Engineer: The target is the molybdopterin synthase sulfur carrier subunit from Prochlorococcus marinus: MKNNTSQIKVLLFAELSEKYGWDEKYLSLDLIEDKKAKSILKHININVAHQSIIVAINKEISSLEATVKDNDEVAFMPIFTGG

The starting binder is an antibody Fv: VH: EVQLVESGGGLVQPGGSLRLSCAASGFTSSDSLDNWVRQAPGKGLEWVGEIKTIANPSTTHYAESVKGRFTISRDDSKNSLYLQMNSLKTEDTAVYYCAREPITYTGGGFKLSTDMPWGQGTTVTVSS VL: DIVMTQTPLSLSVTPGQPASISCKSSQSLQHYDDRNYLNWVLQKPGQSPQRLIYEASNRDSGVPDRFSGSGSGTDFTLKISRVEAEDVGVYYCMQSYEYLTFGQGTKLEIK

How does it sit?

Analyst: All structures and binding effects here are predictions, not laboratory measurements. H: and L: mark the antibody's heavy and light chains, each numbered sequentially; unprefixed residues are the target's.

CDR-H3 pairs its backbone with target Phe80, while CDR-H2 reaches Ile54 and Ser63. CDR-L1 and CDR-L3 meet the loop around Val48, with CDR-L1 extending to the helix from Glu15 to Tyr20.

Engineer: Is H:Phe110 to Asn with L:Tyr32 to Ile likely to harm binding?

Analyst: Yes, likely harmful. H:Phe110 rests against Ile54 and Ile79, and L:Tyr32 covers the helix and hydrogen-bonds to Glu15. Losing both rings probably sacrifices hydrophobic contact, but the mutant cannot be placed reliably, and neither edit can be blamed alone.

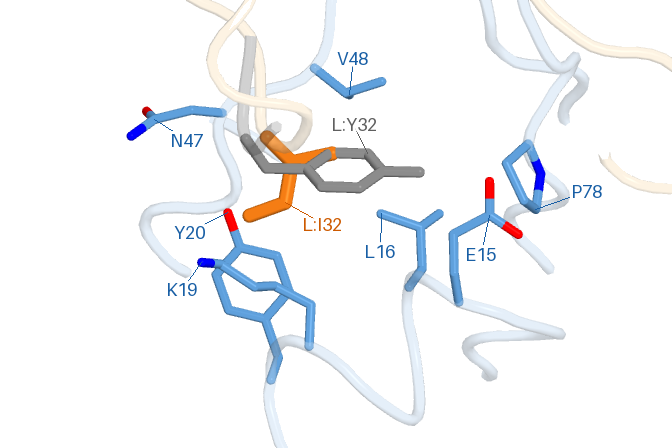
L:Tyr32 to Ile, overlaid on the earlier pose, with the old side chain gray, the new one orange and target residues, including Glu15 and Tyr20, blue. Dashes in these pictures mark polar contacts in a single prediction; the discussion ignores those that don't recur across predictions.

Engineer: Does H:Leu112 to Thr with L:His31 to Trp outperform the starting design?

Analyst: No, it is predicted to underperform badly. H:Leu112 touches Gln51 and Thr81, while L:His31 lies against Val48 and hydrogen-bonds to the Ala49 backbone. Tryptophan might crowd that loop, though without a dependable pose the cause stays open.

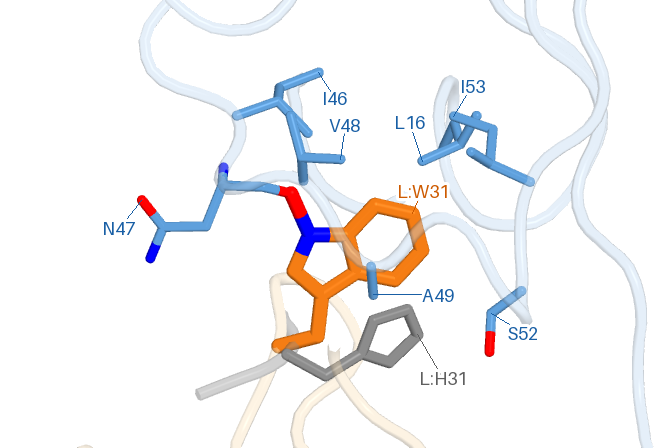
L:His31 to Trp beside target Asn47, Val48 and Ala49.

Engineer: Does H:Thr59 to Tyr with H:Thr114 to Asn improve binding, or is it a liability?

Analyst: It's a predicted liability. H:Thr59 in CDR-H2 contacts Ser63, and H:Thr114 in CDR-H3 only grazes Gly82. The mutant's placement is uncertain, and those modest contacts don't explain the loss.

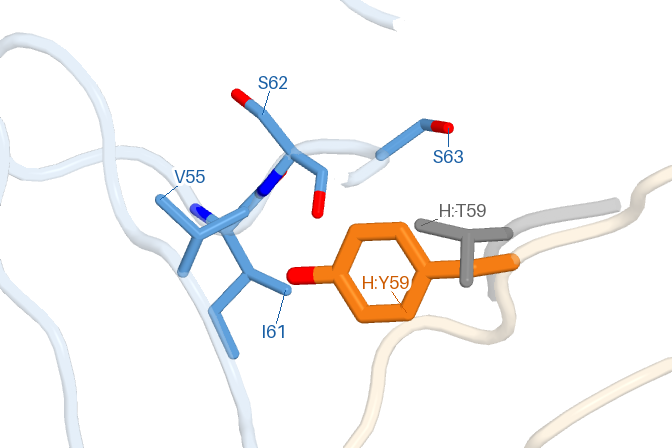
H:Thr59 to Tyr, overlaid on the earlier pose, near target Ile61, Ser62 and Ser63.

Engineer: Is L:Tyr32 to Phe likely to be harmful?

Analyst: No, likely neutral, so the starting design stays. The hydrogen bond to Glu15 goes, but the ring still lies against Glu15, Leu16, Lys19, Tyr20 and Val48, and now reaches Pro78. That suggests the ring matters more than its hydroxyl.

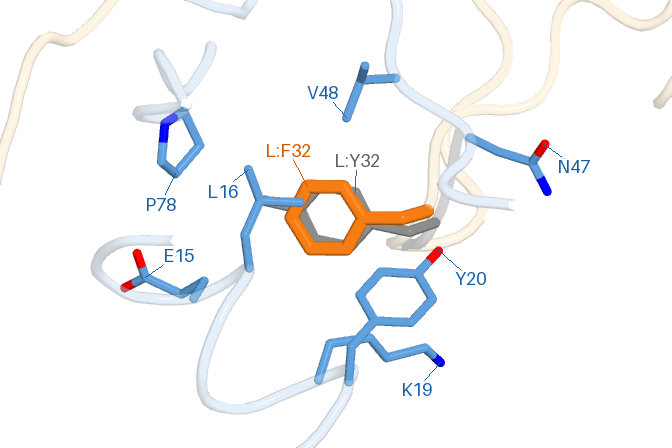
L:Tyr32 to Phe among target Glu15, Leu16, Tyr20 and Pro78.

Engineer: Is it fair to say L:Tyr99 to Arg outperforms the starting design?

Analyst: No, its predicted binding is far worse. This CDR-L3 tyrosine both leans on Glu65 and hydrogen-bonds to it. Arginine might seem a natural partner for glutamate, yet no trustworthy pose emerges. Opposite charge apparently cannot replace the tyrosine's fit.

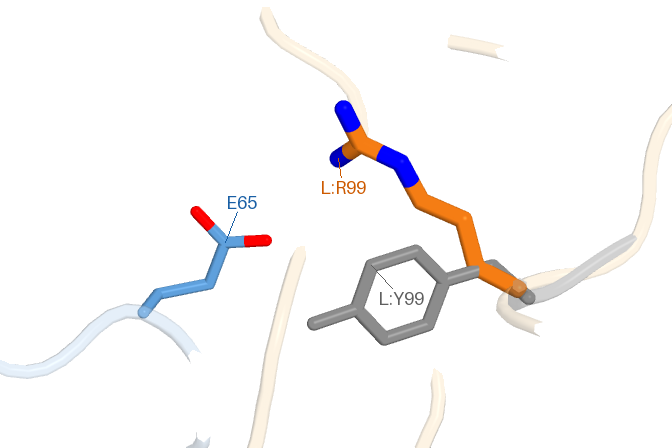
L:Tyr99 to Arg, overlaid on the earlier pose, beside target Glu65.

Engineer: Does H:Gly109 to Gln with L:Tyr97 to Met help or hurt?

Analyst: It improves predicted binding and becomes the best design so far. Glycine only brushes Pro78 and Phe80, whereas glutamine gives CDR-H3 a side chain to lay against Phe80. In CDR-L3, methionine loses tyrosine's hydrogen bond to the Val48 backbone, but keeps contact with Val48 and Ala49 and adds Asn47. Either edit could be responsible.

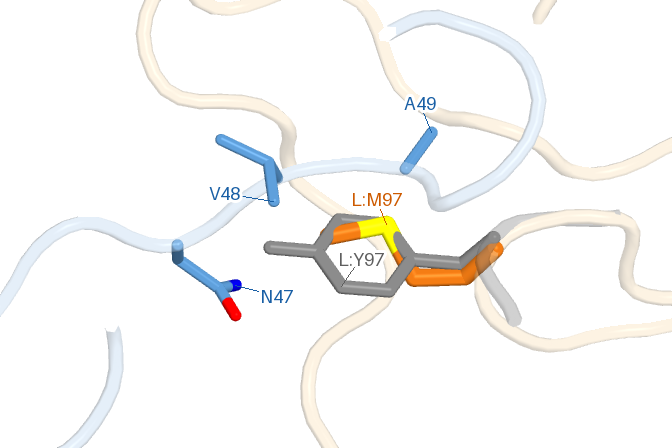
L:Tyr97 to Met beside target Asn47, Val48 and Ala49.

Engineer: Is L:His31 to Glu with L:Tyr32 to Phe likely to harm binding?

Analyst: Yes, likely very harmful, and the pose becomes uncertain. Phenylalanine alone is neutral in the starting design, so suspicion falls on glutamate. Its carboxylate cannot donate a hydrogen bond as histidine can, and may sit poorly against the Ala49 backbone.

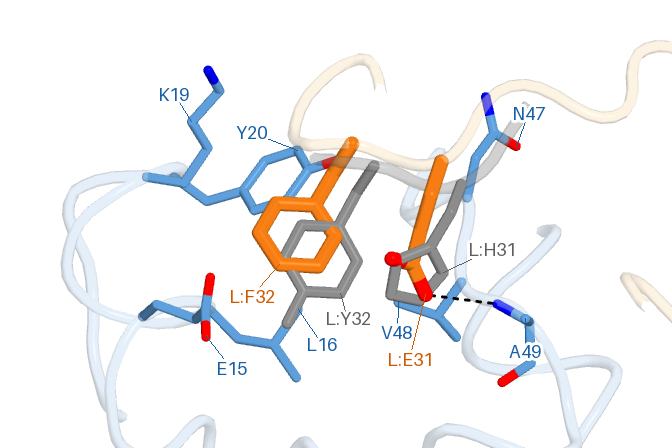
L:His31 to Glu and L:Tyr32 to Phe near target Glu15, Tyr20, Val48 and Ala49.

Engineer: Does H:Pro57 to Val outperform the best design so far?

Analyst: Yes, it is predicted to, and the edit carries forward. Proline at this CDR-H2 position makes no consistent target contact. Valine settles against Ile61, while H:Ala55 loses its contact there. A branched hydrophobic side chain plausibly covers that isoleucine better, though removing proline may also relax the loop.

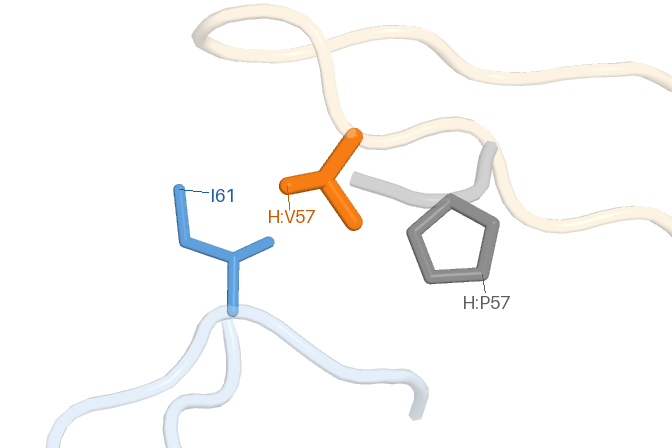
H:Pro57 to Val beside target Ile61, with the old binder overlaid on the new pose.

Engineer: Is L:Tyr37 to Gln an improvement or a liability?

Analyst: Neither; it's predicted to be neutral and isn't kept. Glutamine retains this CDR-L1 position's contact with Ala49, but gives up Gln51 and the hydrogen bond to Ser52. Those may be dispensable, or offset by new contacts from H:Lys111 to Phe80 and L:Tyr99 to His50.

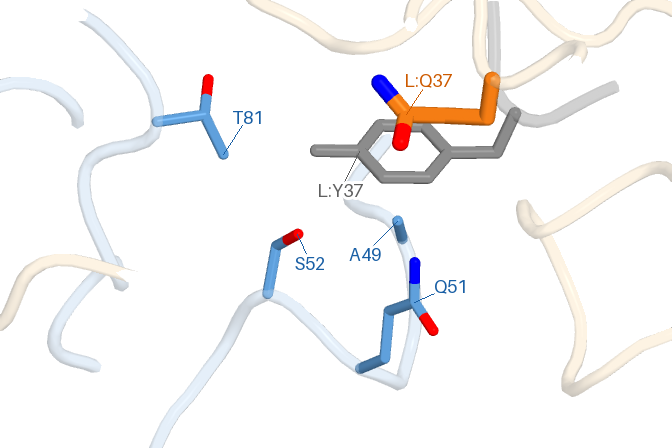
L:Tyr37 to Gln near target Ala49, Gln51 and Ser52.

Engineer: Is L:Tyr32 to Ala with L:Met97 to Val likely to be harmful?

Analyst: Yes, the expected loss is large. Alanine still touches Tyr20 but no longer reaches Glu15, Leu16 or Val48, and valine lets go of Asn47 and Val48. Both keep their backbone pairing, and L:Asp34 gains a salt bridge to Lys19. These apparently cannot make up for two shortened side chains.

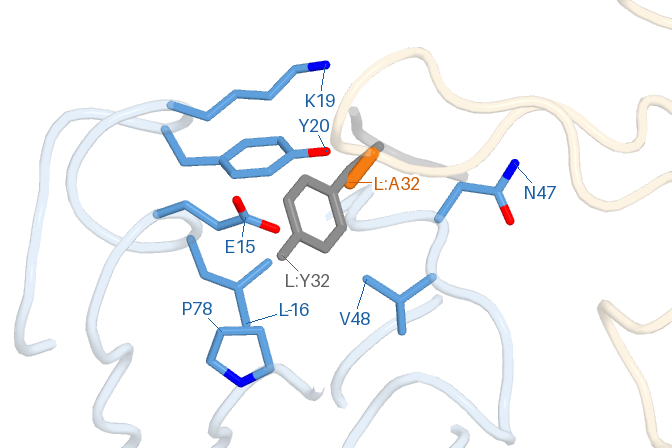
L:Tyr32 to Ala among target Glu15, Leu16, Tyr20 and Val48.

Engineer: Does L:His31 to Ser outperform the best design so far?

Analyst: No, predicted performance is on par, so histidine stays. Serine gives up packing against Val48 and Ala49 but hydrogen-bonds to the backbone of both Asn47 and Ala49. A compact hydrogen-bond donor seems sufficient, which would also fit the losses in the mutants carrying glutamate or bulky tryptophan.

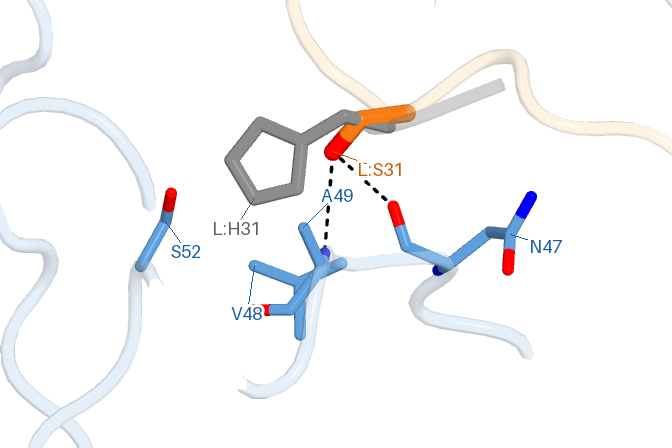
L:His31 to Ser beside target Asn47, Val48 and Ala49.

Engineer: Does H:Glu101 to Ile with L:Met97 to Tyr improve binding, or is it a liability?

Analyst: It improves computed binding, and both edits carry forward. The returning tyrosine trades contact with Asn47 for its hydrogen bond to the Val48 backbone. Neither H:Glu101 nor H:Ile101 steadily touches the target, so any contribution there is presumably indirect, perhaps through the shape of CDR-H3. The two effects can't be separated.

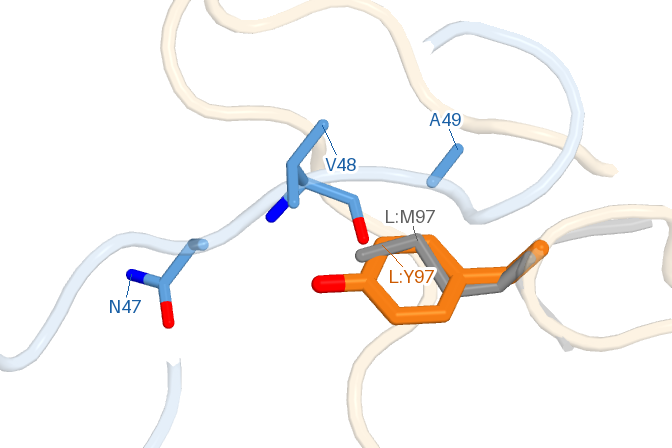
L:Met97 to Tyr beside target Asn47, Val48 and Ala49.

Engineer: Is H:Thr59 to Tyr with H:Leu112 to Val likely to hurt?

Analyst: No, likely neutral, and neither is kept. Tyrosine retains Ser62 and Ser63 and adds a hydrogen bond to the Ile61 backbone. Valine swaps contact with Gln51 for Ile79 and Thr81, preserving the backbone bonds to Phe80 and Gly82, while L:Arg35 loses its hydrogen bond to Thr81. The gains and losses may cancel.

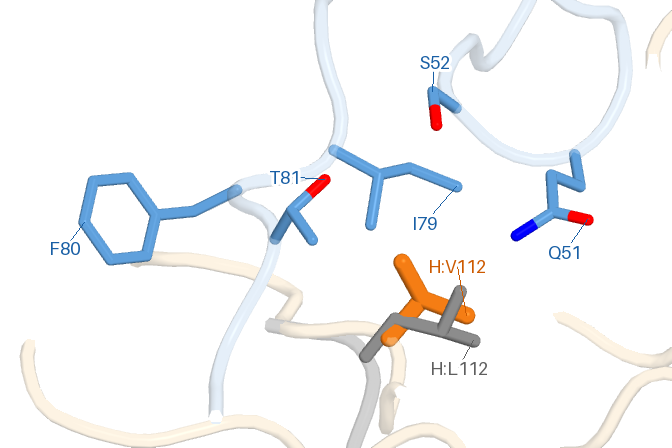
H:Leu112 to Val near target Gln51, Ile79, Phe80 and Thr81.

Engineer: Would you say L:Tyr32 to His outperforms the best design so far?

Analyst: No, it is predicted to underperform. Histidine keeps Leu16, Tyr20 and Val48, but loses the Glu15 hydrogen bond and the packing against Glu15, Lys19 and Asn47, although its backbone bonds to the latter two. Since phenylalanine manages without the Glu15 bond, the smaller, more polar ring is the likelier problem.

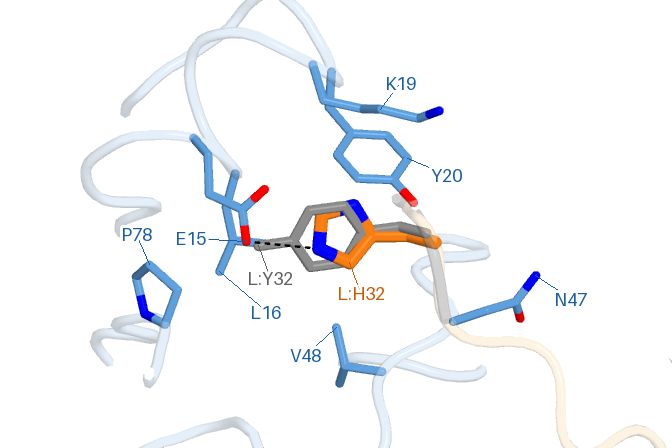
L:Tyr32 to His among target Glu15, Leu16, Lys19 and Tyr20.

Engineer: Is H:Gln109 to Lys with H:Lys111 to Arg a benefit or a liability?

Analyst: Neither; modelled binding is about the same, so the pair is set aside. Lysine rests on Phe80 as glutamine does, suggesting that reach matters more than charge there. H:Arg111, like the lysine it replaces, only skims the target's tail.

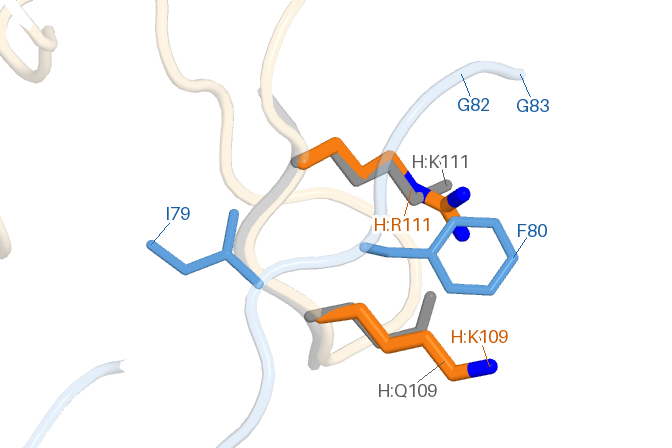
H:Gln109 to Lys and H:Lys111 to Arg near target Ile79, Phe80 and Gly82.

Engineer: Which design is best overall?

Analyst: The one carrying H:Pro57 to Val, H:Glu101 to Ile and H:Gly109 to Gln, with the original light chain. Its predicted binding is far better than the start's, and its interface is modelled with confidence: VH: EVQLVESGGGLVQPGGSLRLSCAASGFTSSDSLDNWVRQAPGKGLEWVGEIKTIANVSTTHYAESVKGRFTISRDDSKNSLYLQMNSLKTEDTAVYYCARIPITYTGGQFKLSTDMPWGQGTTVTVSS VL: DIVMTQTPLSLSVTPGQPASISCKSSQSLQHYDDRNYLNWVLQKPGQSPQRLIYEASNRDSGVPDRFSGSGSGTDFTLKISRVEAEDVGVYYCMQSYEYLTFGQGTKLEIK

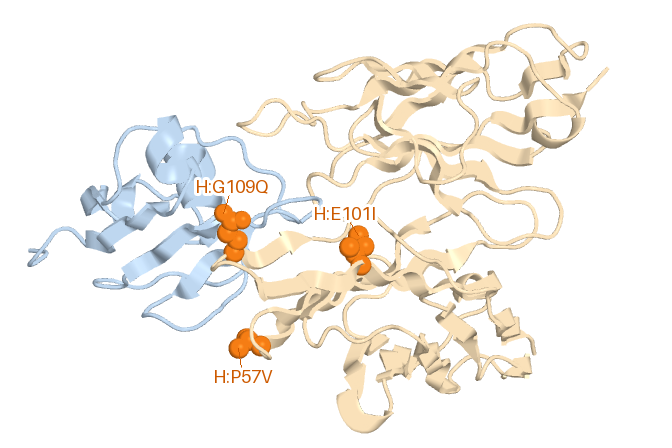
The final complex, with the target pale blue, the binder pale orange and side chains that differ from the start as orange spheres.

Engineer: What does this target want from a binder?

Analyst: On the light chain, the predictions favor a large aromatic ring, Tyr or Phe, at L:32 against the helix, and a compact donor, His or Ser, at L:31 against the Ala49 backbone. They favor L:Tyr99 at Glu65, and Tyr or Met at L:97 covering Val48.

On the heavy chain, they favor hydrophobic valine at H:57 against Ile61, the only gain traced to a single edit. The best design also keeps H:Phe110 against Ile54, Met77 and Ile79, and pairs the backbones of H:Phe110 and H:Leu112 with Phe80. A long side chain at H:109 and isoleucine at H:101 may help, though neither is tested alone.

The predictions argue against histidine at L:32 and arginine at L:99. Less certainly, because the evidence comes from paired edits, they discourage nonaromatic residues at L:32 or H:110, and bulk or negative charge at L:31.